A tyrosine on one helix is the most distinctive residue of this site on the addiction module toxin RelE from Alphaproteobacteria. The site also takes in a second helix and strands rich in valine, leucine and isoleucine. The binder is a helical miniprotein of 63 residues. All structures and binding outcomes here come from a model, and none has been measured.

Target sequence: MKAQWTIVLTESSIKEINKMGKSENERIQRFLYEKLLGSDDPRIFGKKLTGPLHQFWSYRVGDYRIISKIKDDVLTIIVVRVGHRKDVYEQEITH

Starting binder: SEEDFEKLKEMNIEILARQFGRRAEKAKEKGISLEEFVERQKKIFGGNPIVVKALKELLKKLQ

Substitutions are always in the binder. Each mutant is compared with the parent sequence, the best design up to that point.

## Mutant 1: F5K/F45H

Binder F5, in helix 1, lies against target E11, I14 and K15, while F45, in helix 2, covers target V74, T76 and I78. Predicted binding is much weaker with F5K/F45H. K5 rests on target N18 instead, and H45 only grazes the strands. Both patches probably lose nonpolar cover, though the two effects cannot be separated.

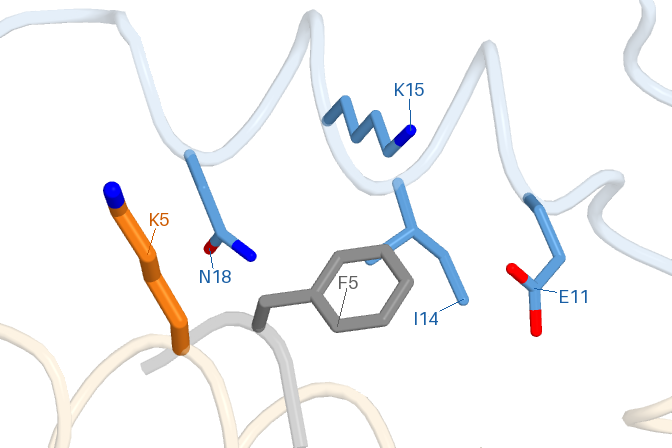
F5K beside target E11, I14, K15 and N18, with the old side chain gray, the new one orange and target residues blue. The close-ups each come from a single predicted structure, whose polar contacts are dashed; the text counts only contacts that most of the models share.

## Mutant 2: D4L/R22N

In helix 1, the backbone of D4 hydrogen bonds to target N18, and R22 just brushes target Q4. The calculation strongly disfavors D4L/R22N. L4 finds no stable contact, and N22 remains marginal. The lost bond may matter, but such small contact changes do not explain so large a drop.

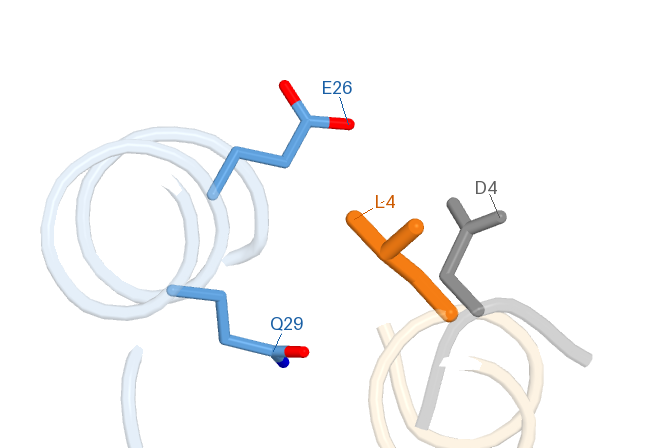
D4L with target E26 and Q29, the old binder overlaid on the new pose.

## Mutant 3: F5N/R23K

F5N replaces the ring on target I14, and R23K replaces a helix 1 arginine that hydrogen bonds to the backbone of target Q4, V74 and L75. The pair is expected to hurt badly. N5 moves to a hydrogen bond with target N18. K23 keeps the V74 and L75 bonds and adds target T6, but loses Q4. Either the uncovered I14 or lysine's less versatile head group could be responsible.

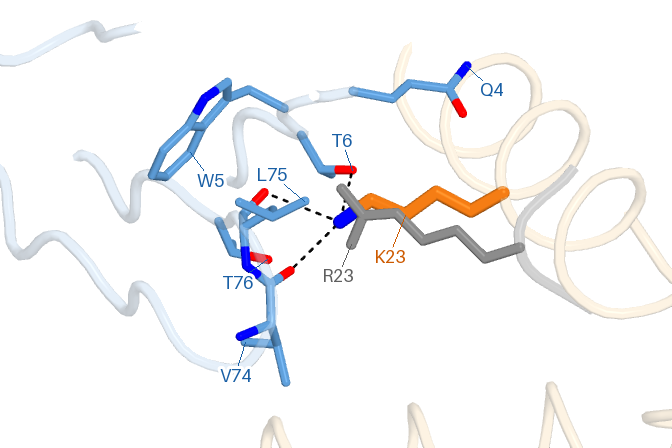
R23K among target Q4, W5, T6, V74, L75 and T76.

## Mutant 4: R22S/R23Y

These substitutions remove both R22, at the fringe near target Q4, and the backbone-bonding R23. R22S/R23Y is predicted to be very harmful. The model cannot place this binder reliably, so its contacts are unknown. Tyrosine plausibly cannot reproduce arginine's spread of hydrogen bonds, although R22S may contribute.

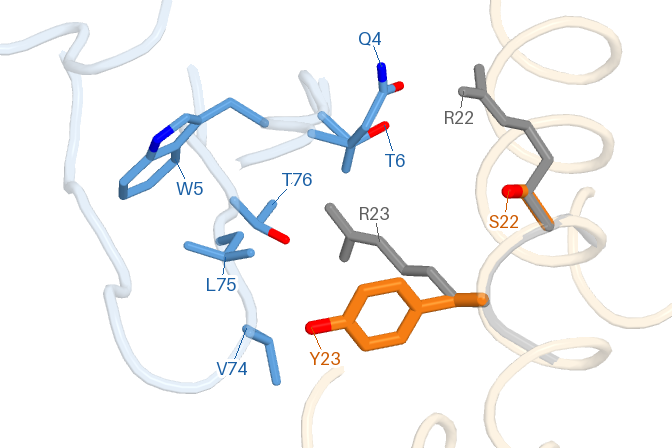
R23Y and R22S near target Q4, W5, T6, V74, L75 and T76, the mutant overlaid on the earlier pose.

## Mutant 5: N12H

N12, midway along helix 1, hydrogen bonds to the backbone of target I7 and L9 and to the site's tyrosine, Y33. With N12H, predicted binding is about the same. H12 keeps the L9 and Y33 bonds and lies along target I7, V8 and L9. The added surface may offset the missing I7 bond. The parent sequence retains N12.

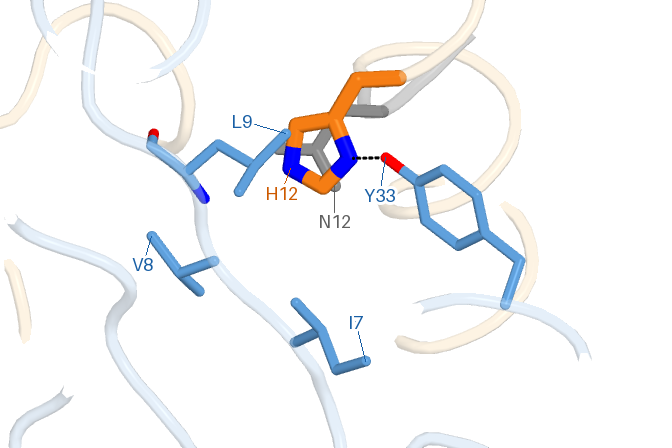
N12H with target I7, V8, L9 and Y33.

## Mutant 6: I44D

I44, in helix 2, leans on target V74. I44D is disfavored by the calculation. D44 hardly reaches the valine, and several helix 1 contacts rearrange. A short, charged side chain is likely a poor partner for this nonpolar spot.

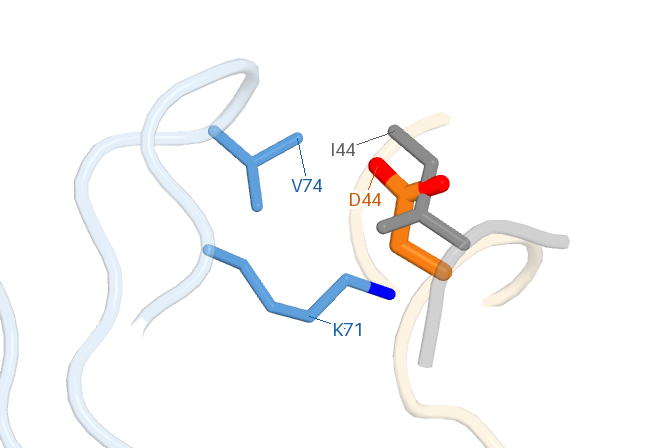
I44D near target K71 and V74.

## Mutant 7: F5M

F5M alone replaces the ring that meets target E11, I14 and K15. It is predicted to be harmless, but brings no gain and is not kept. M5 holds I14 and K15 and trades E11 for N18, suggesting that nonpolar bulk matters more here than aromaticity.

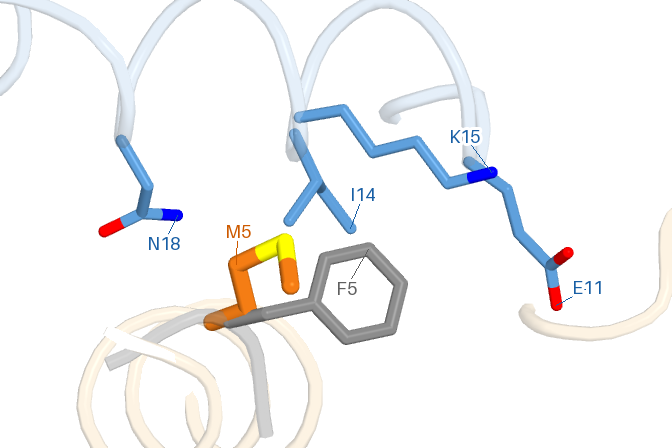
F5M against target E11, I14, K15 and N18.

## Mutant 8: F5G/R23L

F5G removes the side chain over target I14, and R23L replaces the arginine bonded to the target backbone. Much weaker binding is predicted. G5 and L23 are left with only glancing contacts, and binder N12 loses its bond to target Y33. Glycine offers no cover and leucine no side-chain hydrogen bonds, so either could account for the loss.

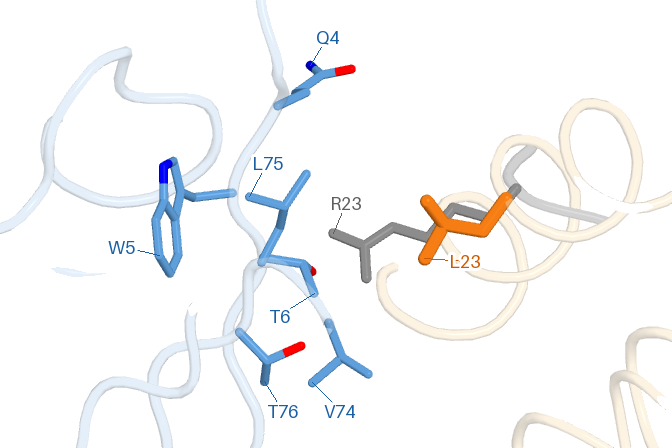
R23L with target Q4, W5, T6, V74, L75 and T76.

## Mutant 9: M11K

M11, in helix 1, rests against target Y33. The calculation favors M11K, which becomes the parent sequence. K11 meets the same ring, so the contacts do not explain the gain. Lysine's carbon chain may preserve the packing while its charged tip suits solvent better.

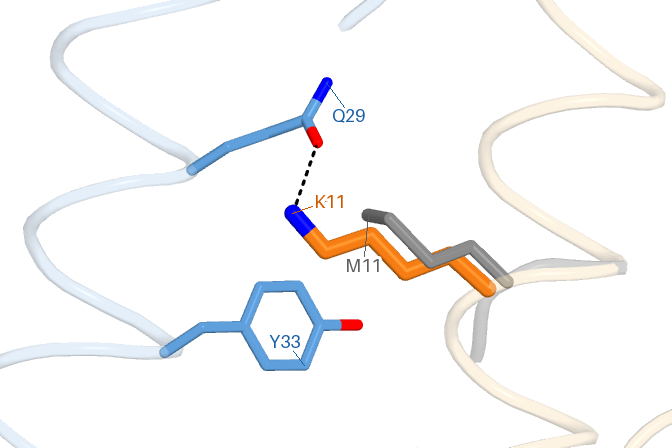
M11K beside target Q29 and Y33.

## Mutant 10: I50V

I50, in helix 3, contacts target L9 and T10. Shortening it to valine is expected to hurt greatly. No dependable bound arrangement emerges. One methyl group might matter for the interface or for the binder's own packing, but the cause is unresolved.

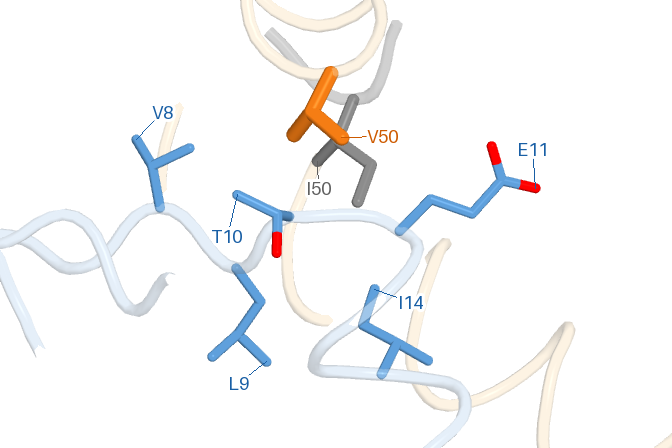
I50V near target V8, L9, T10, E11 and I14.

## Mutant 11: L8K

L8, in helix 1, nestles among target L9, I14, I17 and Q29. L8K is strongly disfavored by the calculation. The binder shifts, taking K8 to target Y33 and E34 and pulling F5 off target E11 and I14. The mostly nonpolar patch probably cannot accommodate a buried charge.

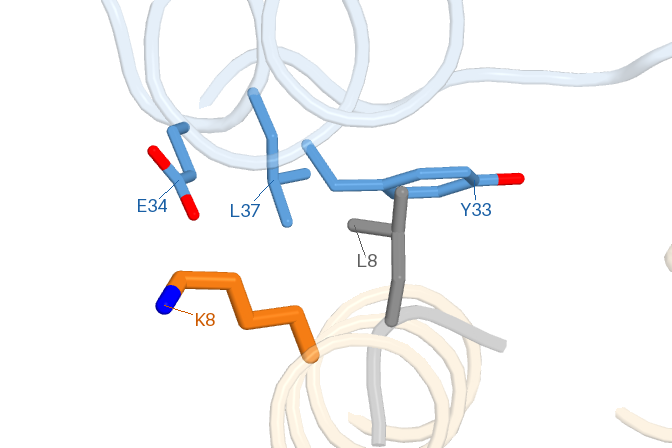
L8K with target Y33, E34 and L37, the old binder overlaid on the new pose.

## Mutant 12: R23E

In this parent sequence, R23 bonds to target T76 as well as the backbone of Q4, V74 and L75. Predicted binding is far weaker with R23E. E23 scarcely meets V74, and the binder moves, again displacing F5. This single substitution isolates position 23. Glutamate cannot donate hydrogen bonds to backbone carbonyls, which likely removes an anchor.

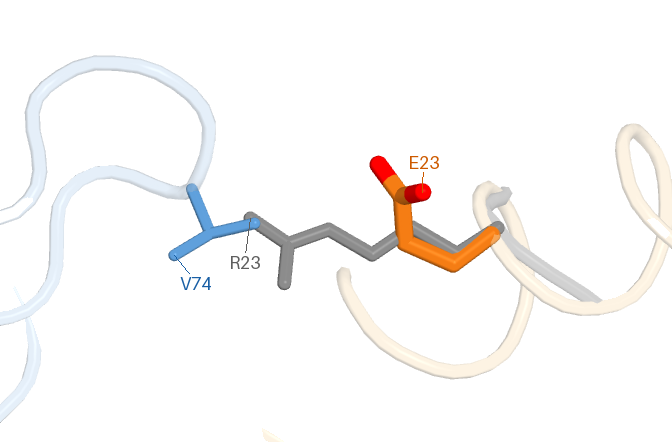
R23E near target V74, the old binder overlaid on the new pose.

## Mutant 13: I15L/R23N

I15, in helix 1, sits against target Y33, while R23 ties into the target backbone around V74. I15L/R23N is predicted to do great harm. The model settles on no trustworthy placement. Asparagine is probably too short to stand in for arginine, but the share due to I15L is unknown.

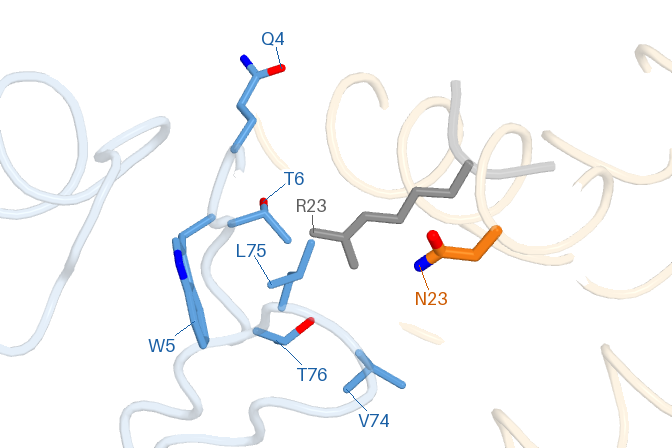
R23N with target Q4, W5, T6, V74, L75 and T76.

## Mutant 14: F45L

F45 now spans target V8, V74, T76 and I78. F45L leaves predicted binding essentially unchanged and is not adopted. L45 gives up V8 but keeps the rest, so an aliphatic side chain appears sufficient on these strands.

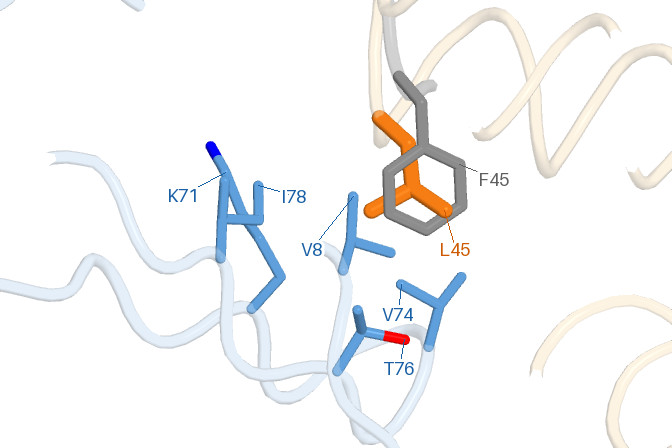
F45L among target V8, K71, V74, T76 and I78.

## Mutant 15: N12H

N12H is now made alongside K11, where N12 still bonds to target Y33 and the backbone of I7 and L9. The calculation again has no real preference, and N12 stays. H12 preserves all these bonds and adds packing, while binder F5 and L8 lose some contacts. Histidine seems to be an even exchange.

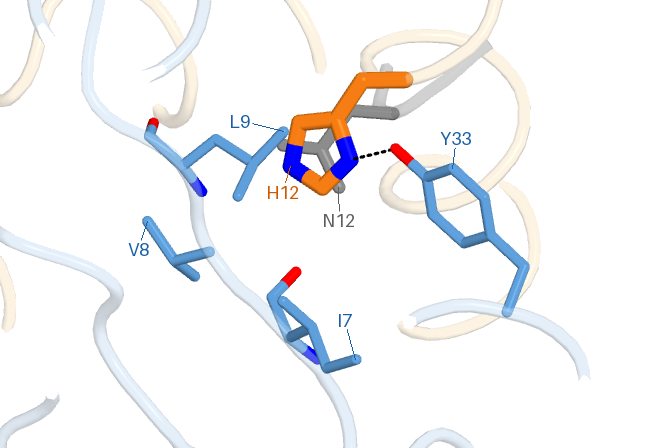
N12H in the K11 background, with target I7, V8, L9 and Y33.

## Mutant 16: L8F/N48M

L8 occupies the patch formed by target L9, I14, I17 and Q29. N48, in the loop before helix 3, hydrogen bonds to the backbone of target L9. With L8F/N48M, predicted binding is stronger, and both substitutions are kept. F8 lies across target I14, I17, N18 and N25, and M48 covers target V8 and T10. Binder Q19 gains the backbone bond to target I7 that N12 loses, and K11 leaves Y33. Extra nonpolar burial is a plausible reason, but neither substitution can be credited alone.

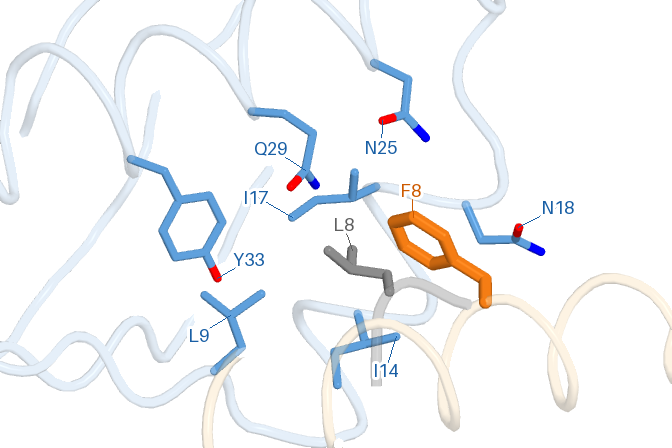
L8F with target L9, I14, I17, N18, N25, Q29 and Y33.

## What the target wants

The best design carries L8F/M11K/N48M. Its modelled interface is confident, and the calculation favors it by a wide margin over the start.

Final binder: SEEDFEKFKEKNIEILARQFGRRAEKAKEKGISLEEFVERQKKIFGGMPIVVKALKELLKKLQ

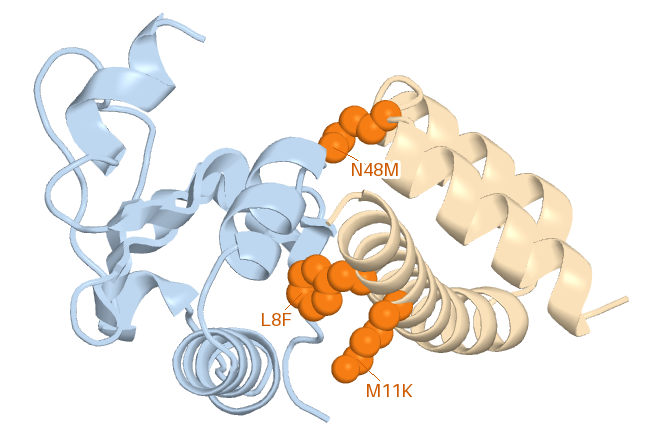
The final complex, with the target pale blue, the binder pale orange and the side chains that differ from the start as orange spheres.

The predictions favor large nonpolar side chains over the target helix bearing I14 and I17: phenylalanine or methionine at binder position 5, and leucine or phenylalanine at 8. Nearby, binder K9 forms a salt bridge with target E11. On the target's strands and adjoining loops, they favor isoleucine at binder 44, phenylalanine or leucine at 45, and methionine at 48, the last tested only together with F8.

At the other end of helix 1, they favor arginine at 23, bonded to the backbone of target Q4, V74 and L75. Every mutant replacing it fares far worse, though only glutamate is tested alone. Binder position 12 accepts asparagine or histidine, and lysine is preferred to methionine at 11. In the final model, binder I15 covers target Y33, L16 covers V8, and Q19 bonds to the backbone of I7.

The predictions argue against a charge at binder positions 8 or 44 and, less directly, against small or polar residues at 5. They also argue against trimming I50, even though it is not among the final design's main contacts.